The target was the ribosome assembly RNA-binding protein YhbY from an Acidobacteriota bacterium.

Target sequence: MAVLTTKQRQFLKGLAHPLAPIVRVGKGGATASVIAETKKSLAAHELIKVRIDADDSSVRREIAEKLASEADAHLAATIGKIAILYREREEKPAIKLPSS

Starting nanobody, numbered sequentially: QVQLVESGGGLVQAGGSLRLSCAASGRLSNIKFMGWFRQAPGKEREFVAVVRIREGTTDYAHSVKGRFTISRDNAKNTVYLQMNSLKPEDTAVYYCAVLQTEEDGYTYFYWGQGTQVTVSS

In silico complex, binder last:
């Protein structure tokens, strides 16, 4: 999976602004059920916000990275307790990333 | 397939006002939001304002809050952006956007072609 450029991450961050979080990660972390929910949400929406309730920012980043990796998705940004995840659909992609 | 047609852009002096409109047509289904983004030269596209259709709520970028107002008319497929107290930093191409979930269960982003807003000092 190709690494997102800085331009692409900023584009996705802007695009995600009006979205509400639709996945929540509680104190149990990136459990199997949270990962399954994340995969389903990415398949439907390509770009999602995930709320991660952990108080420590490095713990939130670690959880976000694990969730992205397990869901085969990019971690576009973390902002406070929100992780922005992106995975292009193979069929009927909805988002065209800027080049470089 | 959705078509978005923007209008109302132009040149205006700082402190002035403009009203943008965006009409959506085509295969409209389960629209989640309609809104506006903008892109200044050399910058990435940024969020400006949104109306969330089911909830009826609105939201604004901090830089425009209190100056810009998004609204939707009774036709429900047209949104407006009233831009008051314009500043040179508001100069950008303004894009209408629609997010909808279609019958296949997938979510799609649709964009207009953009309308130029230029605010002179």
């Amino acid at each position: 999976m190709a690494v997102l450029t800085t331009k692409q991450r900023q584009f996705l961050k802007g695009l995600a602004h009006p979205l509400a979080p639709i996945v929540r990660v509680g104190k149990g972390g990136a459990t199997a059920s949270v990962i399954a929910e994340t995969k389903k949400s990415l398949a439907a929406h390509e770009l999602i916000k995930v709320r991660i309730d952990a108080d420590d920012s490095s713990v939130r980043r670690e959880i976000a990275e694990k969730l992205a990796s397990e869901a085969d998705a990019h971690l576009a940004a973390t902002i406070g307790k929100i992780a922005i995840l992106y995975r292009e659909r193979e069929e009927k992609p909805a988002i065209k990333l800027p080049s470089s | 397939q959705v078509q978005l047609v923007e209008s109302g852009g132009g040149l205006v002096q700082a402190g002035g006002s403009l009203r943008l409109s965006c009409a959506a047509s085509g295969r409209l289904s389960n629209i989640k939001f309609m809104g506006w983004f903008r892109q200044a030269p050399g910058k990435e596209r940024e969020f400006v304002a949104v109306v969330r259709i089911r909830e009826g709520t609105t939201d604004y970028a901090h830089s425009v809050k209190g100056r810009f107002t998004i609204s939707r008319d009774n036709a429900k497929n047209t949104v407006y952006l009233q831009m008051n107290s314009l500043k040179p930093e508001d100069t950008a191409v303004y894009y209408c956007a629609v997010l909808q979930t279609e019958e296949d269960g997938y979510t799609y982003f649709y964009w207009g072609q953009g309308t130029q807003v230029t605010v002179s000092s």

Every structure and every effect on binding described here was computed, not measured.

The first round paired p.Val50Leu in the binder's CDR2 with p.Tyr106Gln in CDR3. Val50 had rested against target Pro18, and Tyr106 against target Arg89. When both were introduced, binding was predicted to weaken, so the starting design remained the current lead. Leucine still met Pro18, while glutamine hydrogen-bonded to Arg89 and reached target Ala44. These contacts did not explain the decline.

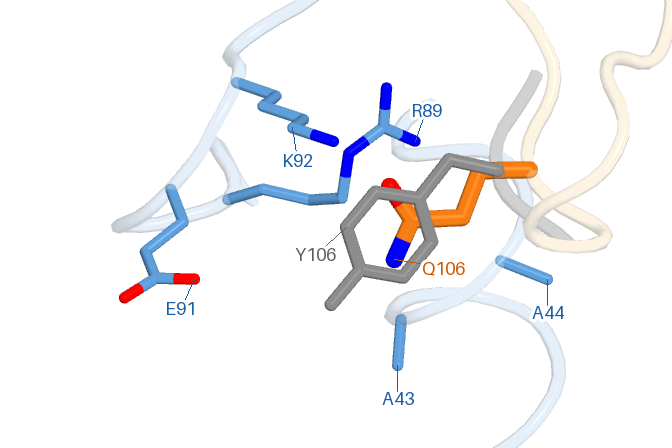
The p.Tyr106Gln edit, old side chain gray and new orange, with target Ala44, Arg89 and Lys92 in blue. These views use one predicted model apiece and draw its polar contacts as dashes; the text counts only contacts that most of the models share.

Round two changed only that tyrosine beside target Arg89, with p.Tyr106His. With it in place, the binder roughly matched the current lead in predicted binding, and the edit was set aside. Histidine touched target Ala44 and Arg89, while binder Asp104 lost its salt bridge to target Lys92. One ring could apparently stand in for the other.

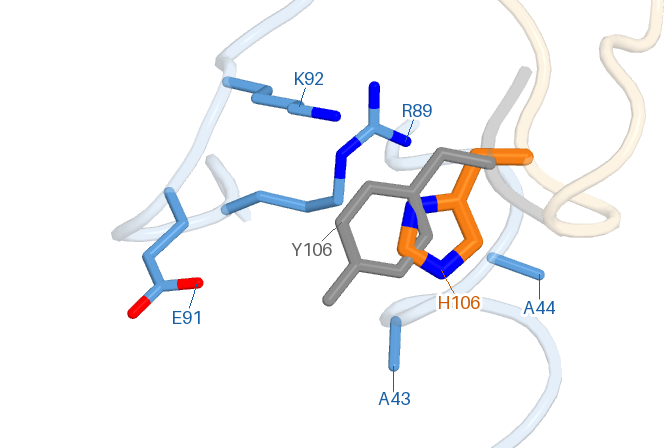
The p.Tyr106His edit near target Ala44, Arg89 and Lys92.

Next, p.Phe33His replaced a CDR1 ring lying against target Pro18. Under this variant, the modelled interaction was disfavoured. Histidine kept the contact and added a hydrogen bond to the proline's backbone, but that bond may not have repaid the cost of taking a polar ring out of water.

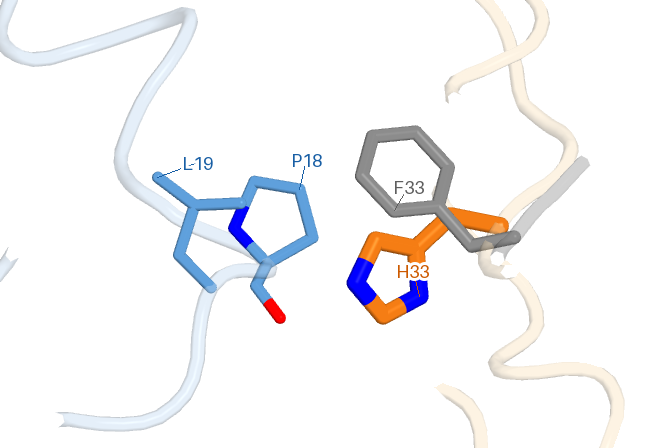
The p.Phe33His edit beside target Pro18 and Leu19.

In round four, p.Phe109Val altered a CDR3 residue that spanned target Leu15 and Ile95. Once valine was introduced, predicted binding weakened. It touched only Leu15, and was probably too short to cover this hydrophobic patch.

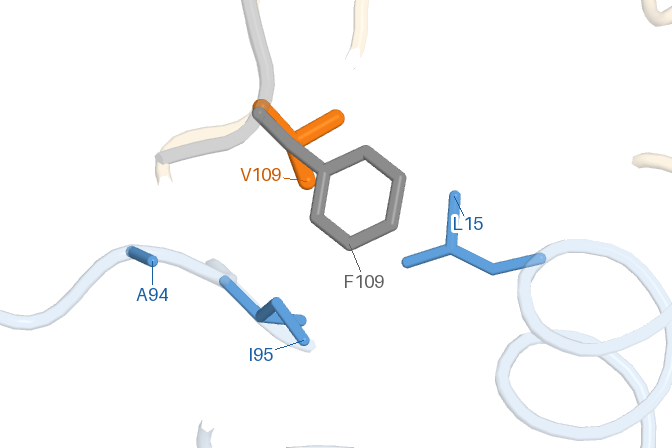
The p.Phe109Val edit with target Leu15 and Ile95.

Round five brought p.Tyr108Gln, at a CDR3 tyrosine that leaned on target Lys92. With glutamine in place, the binder was predicted to outperform the current lead, and replaced it. The side chain now met target Ala94 instead, suggesting that a slimmer, polar residue suited this target loop.

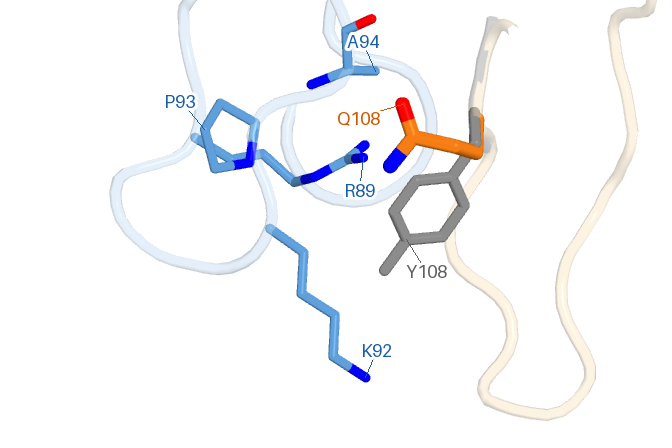
The p.Tyr108Gln edit alongside target Lys92 and Ala94.

Then came p.Arg52Tyr in CDR2, where arginine had touched target Pro18 and hydrogen-bonded to its backbone. The computed interaction was essentially unaffected, and arginine stayed. Tyrosine reproduced both contacts, which probably explained the tie, and binder Phe37 also reached Pro18.

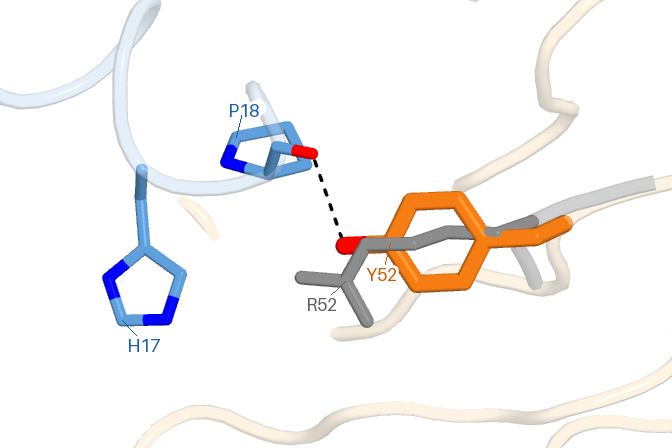
The p.Arg52Tyr edit beside target His17 and Pro18.

Round seven tried p.Phe109His at the ring spanning target Leu15 and Ile95. When histidine went in, binding was predicted to weaken. Both contacts survived, but binder Thr107 lost its hydrogen bond to target His45. A small polar ring was probably a poor partner for two aliphatic side chains.

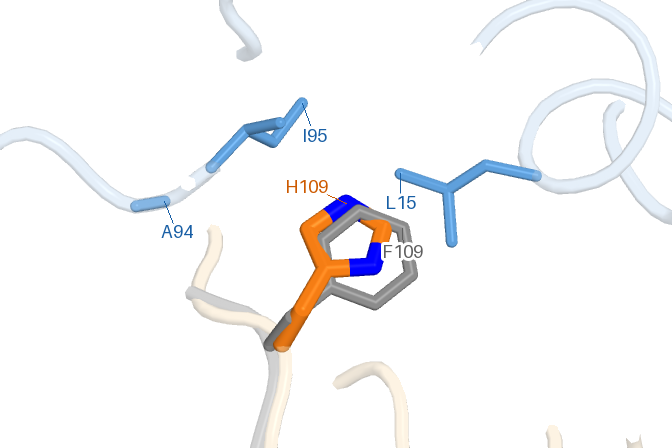
The p.Phe109His edit with target Leu15 and Ile95.

In round eight, p.Tyr106Lys replaced a tyrosine that by then touched target Ala43, Arg89 and Lys92. With lysine there, the binder outperformed the current lead in the predictions, and the edit was carried forward alongside Gln108. Of those partners lysine kept only Arg89, while binder Phe47 gained target Gly14. The contacts offered no clear explanation, especially as lysine and arginine are both positive.

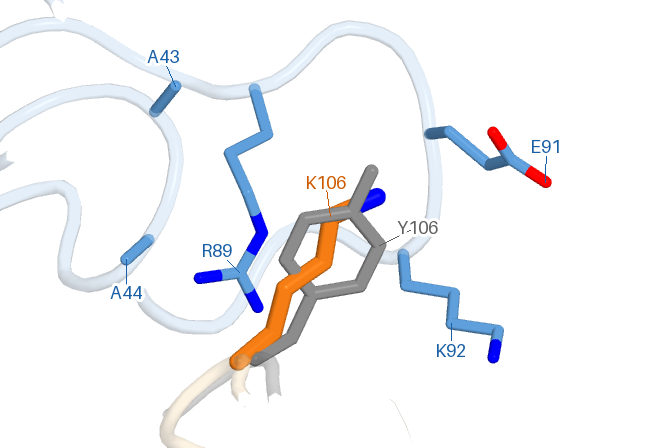
The p.Tyr106Lys edit near target Ala43, Arg89 and Lys92.

Round nine combined p.Val50Ile, at the valine against target Pro18, with p.Asp104Trp, at the CDR3 aspartate salt-bridged to target Lys92. Under this variant, the predicted interaction was disfavoured. Isoleucine retained Pro18, but tryptophan found no stable partner, and other losses included the hydrogen bond from binder Asp59 to target His17. Added bulk at either site could have been responsible.

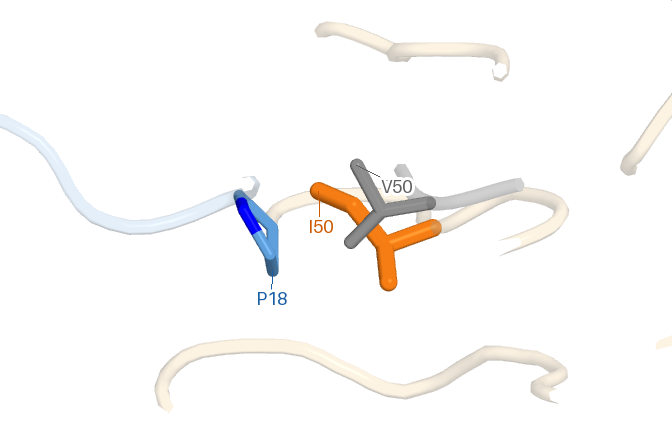
The p.Val50Ile edit next to target Pro18.

Round ten made p.Val50Trp alone, again at the valine against target Pro18. Once it was introduced, predicted binding weakened sharply. Tryptophan still touched the proline, but the binder's framework Phe47 no longer did, suggesting that the large ring had crowded out its neighbour.

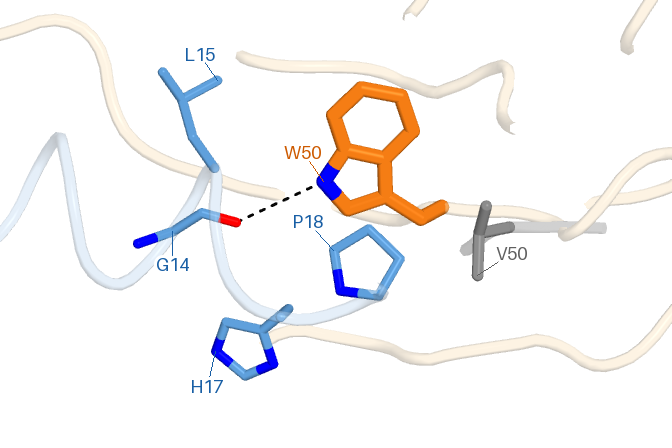
The p.Val50Trp edit with target Gly14, Leu15, His17 and Pro18.

Next, p.Lys106Pro and p.Phe109Tyr changed the lysine beside target Arg89 and the ring across target Leu15 and Ile95. With both in place, the binder was predicted to fall far short of the current lead. Those contacts persisted, but binder Asp104 lost its salt bridge. Proline may have constrained CDR3, or the tyrosine hydroxyl may have suited the hydrophobic patch poorly; the round could not separate the two.

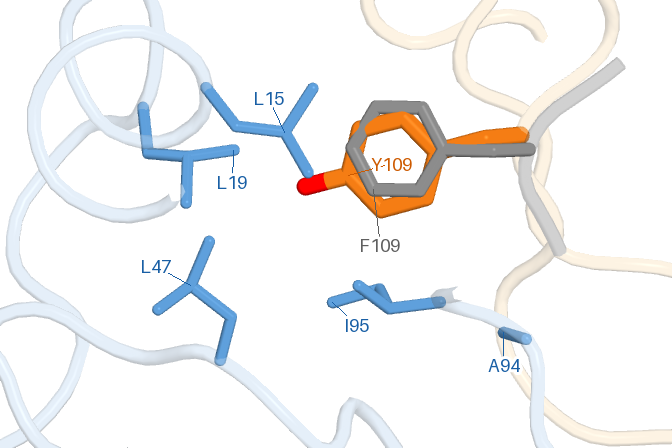
The p.Phe109Tyr edit among target Leu15, Leu19, Leu47 and Ile95.

Round twelve applied p.Gln108Leu to the glutamine touching target Ala94. Under this variant, the modelled interaction was strongly disfavoured. Leucine also touched Ala94, while binder Phe47 lost target Gly14. Since leucine and glutamine are similar in size, the polar amide was probably what mattered.

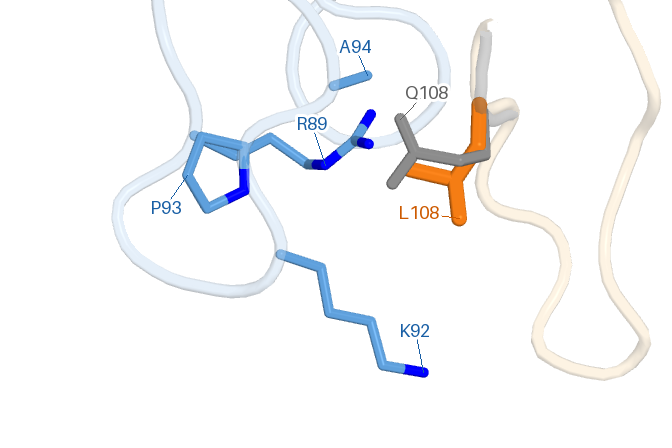
The p.Gln108Leu edit alongside target Lys92, Pro93 and Ala94.

In round thirteen, p.Phe109Trp enlarged the ring over target Leu15 and Ile95. When it was introduced, predicted binding stayed about the same, and the current lead stood. Tryptophan held both contacts, so the patch seemed to accept another large, mostly nonpolar ring.

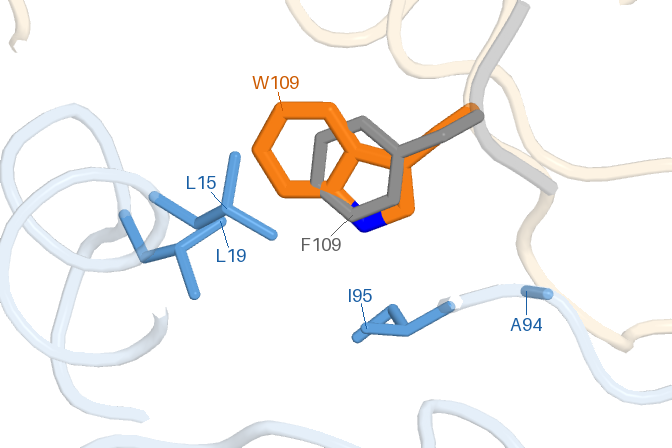
The p.Phe109Trp edit with target Leu15, Leu19 and Ile95.

Then p.Asp104Ala removed the charge that paired with target Lys92. With alanine in place, the binder was computed to roughly match the current lead, and aspartate was retained. Alanine made no lasting target contact. The salt bridge apparently contributed little, as is common when water competes for both charges.

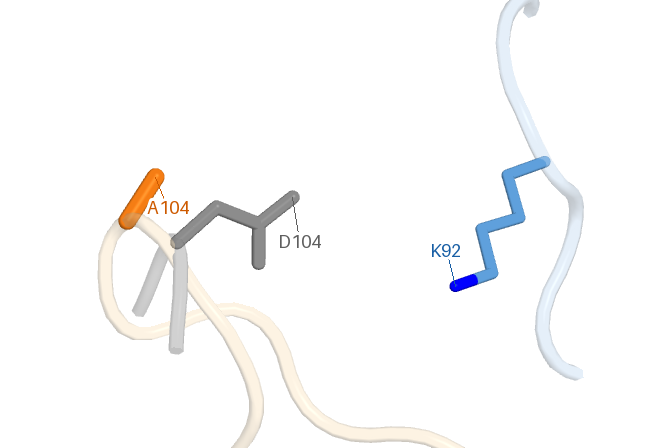
The p.Asp104Ala edit and target Lys92.

Round fifteen joined p.Arg52Tyr, at the arginine bonded to target Pro18, with p.Gly105Leu, at a CDR3 glycine that only grazed target Ala44 and His45. The predicted interaction was largely unaffected, and neither edit was kept. Tyrosine again preserved the hydrogen bond, while leucine merely brushed Ala44 and probably added little. Binder Lys106 also came close to the like charge of target Arg89.

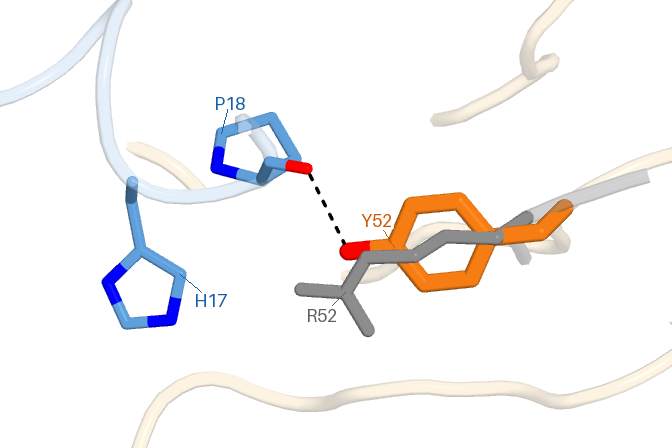
The p.Arg52Tyr edit with target His17 and Pro18.

Round sixteen made two CDR3 edits, p.Leu99Val and p.Asp104Glu. Leucine had lightly touched target Leu19, and aspartate had paired with target Lys92. When both went in, binding was predicted to weaken. Neither new residue held a target contact. Because losing the salt bridge had been tolerated before, Leu99 may have helped support the loop, though neither edit was tested alone.

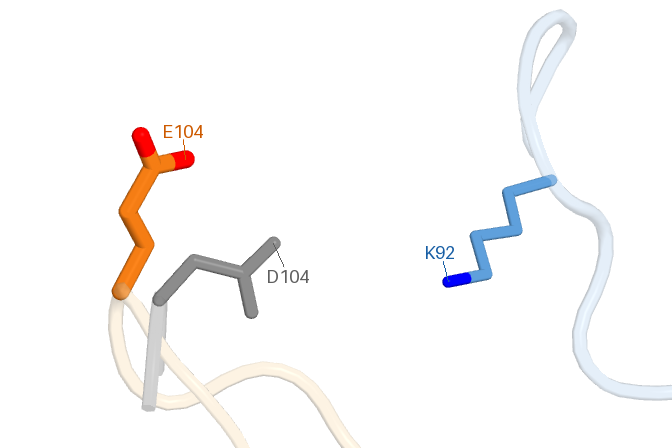
The p.Asp104Glu edit and target Lys92.

Round seventeen combined p.Arg52Tyr, at the arginine on target Pro18, with p.Phe109Trp, at the ring on target Leu15 and Ile95. With the pair in place, the binder was predicted to outperform the current lead, and both were carried forward. Each kept its predecessor's contacts. Binder Phe37 gained target Pro18, while binder Glu44 and Phe47 lost target Pro98 and Gly14, respectively. Each edit had been neutral separately, so small benefits may have added up, but the contacts did not show how.

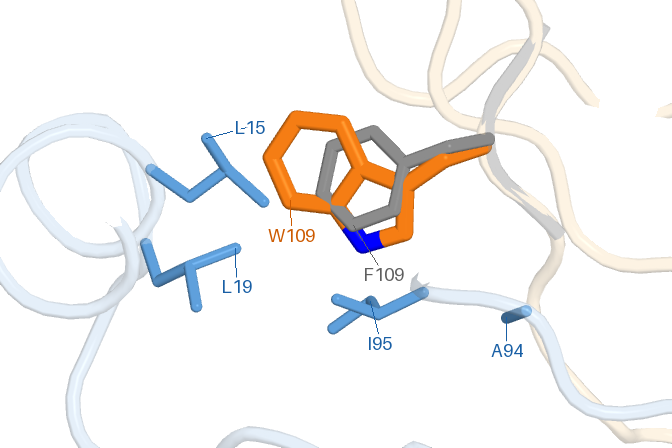
The p.Phe109Trp edit near target Leu15, Ala94 and Ile95.

Round eighteen paired p.Thr107Ile with p.Gln108Phe in CDR3. Threonine had hydrogen-bonded to target His45 and made backbone hydrogen bonds with target Ala44 and Arg89; glutamine had touched target Ala94. Under this variant, the computed interaction was disfavoured. Isoleucine kept the backbone bonds but, lacking a hydroxyl, lost the bond to His45, while phenylalanine lay against target Arg89 and Lys92. Losing either polar side chain could have accounted for the decline.

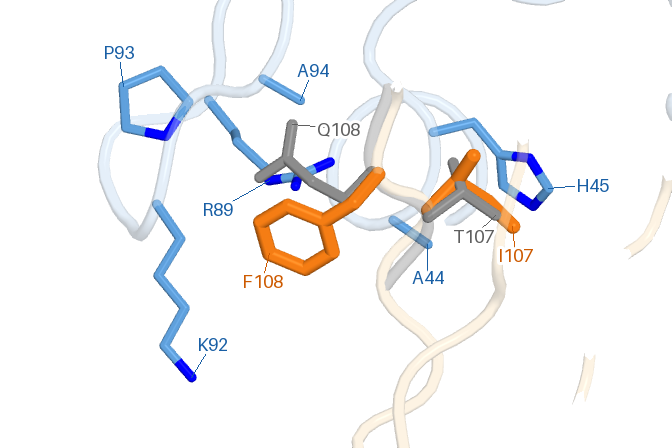
The p.Thr107Ile and p.Gln108Phe edits with target Ala44, His45, Arg89, Lys92 and Ala94.

The best design overall came from round seventeen. It carried p.Arg52Tyr, p.Tyr106Lys, p.Tyr108Gln and p.Phe109Trp, its interface was confidently modelled, and its predicted binding was far better than the starting nanobody's.

Final sequence: QVQLVESGGGLVQAGGSLRLSCAASGRLSNIKFMGWFRQAPGKEREFVAVVYIREGTTDYAHSVKGRFTISRDNAKNTVYLQMNSLKPEDTAVYYCAVLQTEEDGKTQWYWGQGTQVTVSS

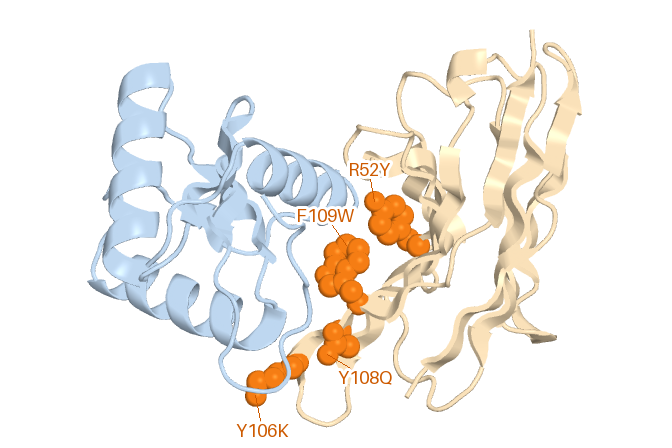
The final complex, target pale blue and binder pale orange, with the side chains changed from the start as orange spheres.

Taken together, the predictions favoured a binder that covered two nonpolar sites on YhbY. Target Pro18 was surrounded by binder Phe33, Phe37, Phe47, Val50 and Tyr52, with Tyr52 also bonding to its backbone. Here phenylalanine was preferred to histidine at 33, and every design with something larger than valine at 50 lost ground, although only tryptophan was tested alone. Target Leu15 and Ile95 called for a large, mostly nonpolar ring at binder position 109, with tryptophan doing best when accompanied by Tyr52, and valine and histidine best avoided.

Elsewhere in the binder's CDR3, the predictions favoured polar side chains: lysine at 106, glutamine at 108 and, less certainly, threonine at 107 for its bond to target His45. Leucine at 108 was especially costly, whereas the salt bridge from 104 appeared dispensable.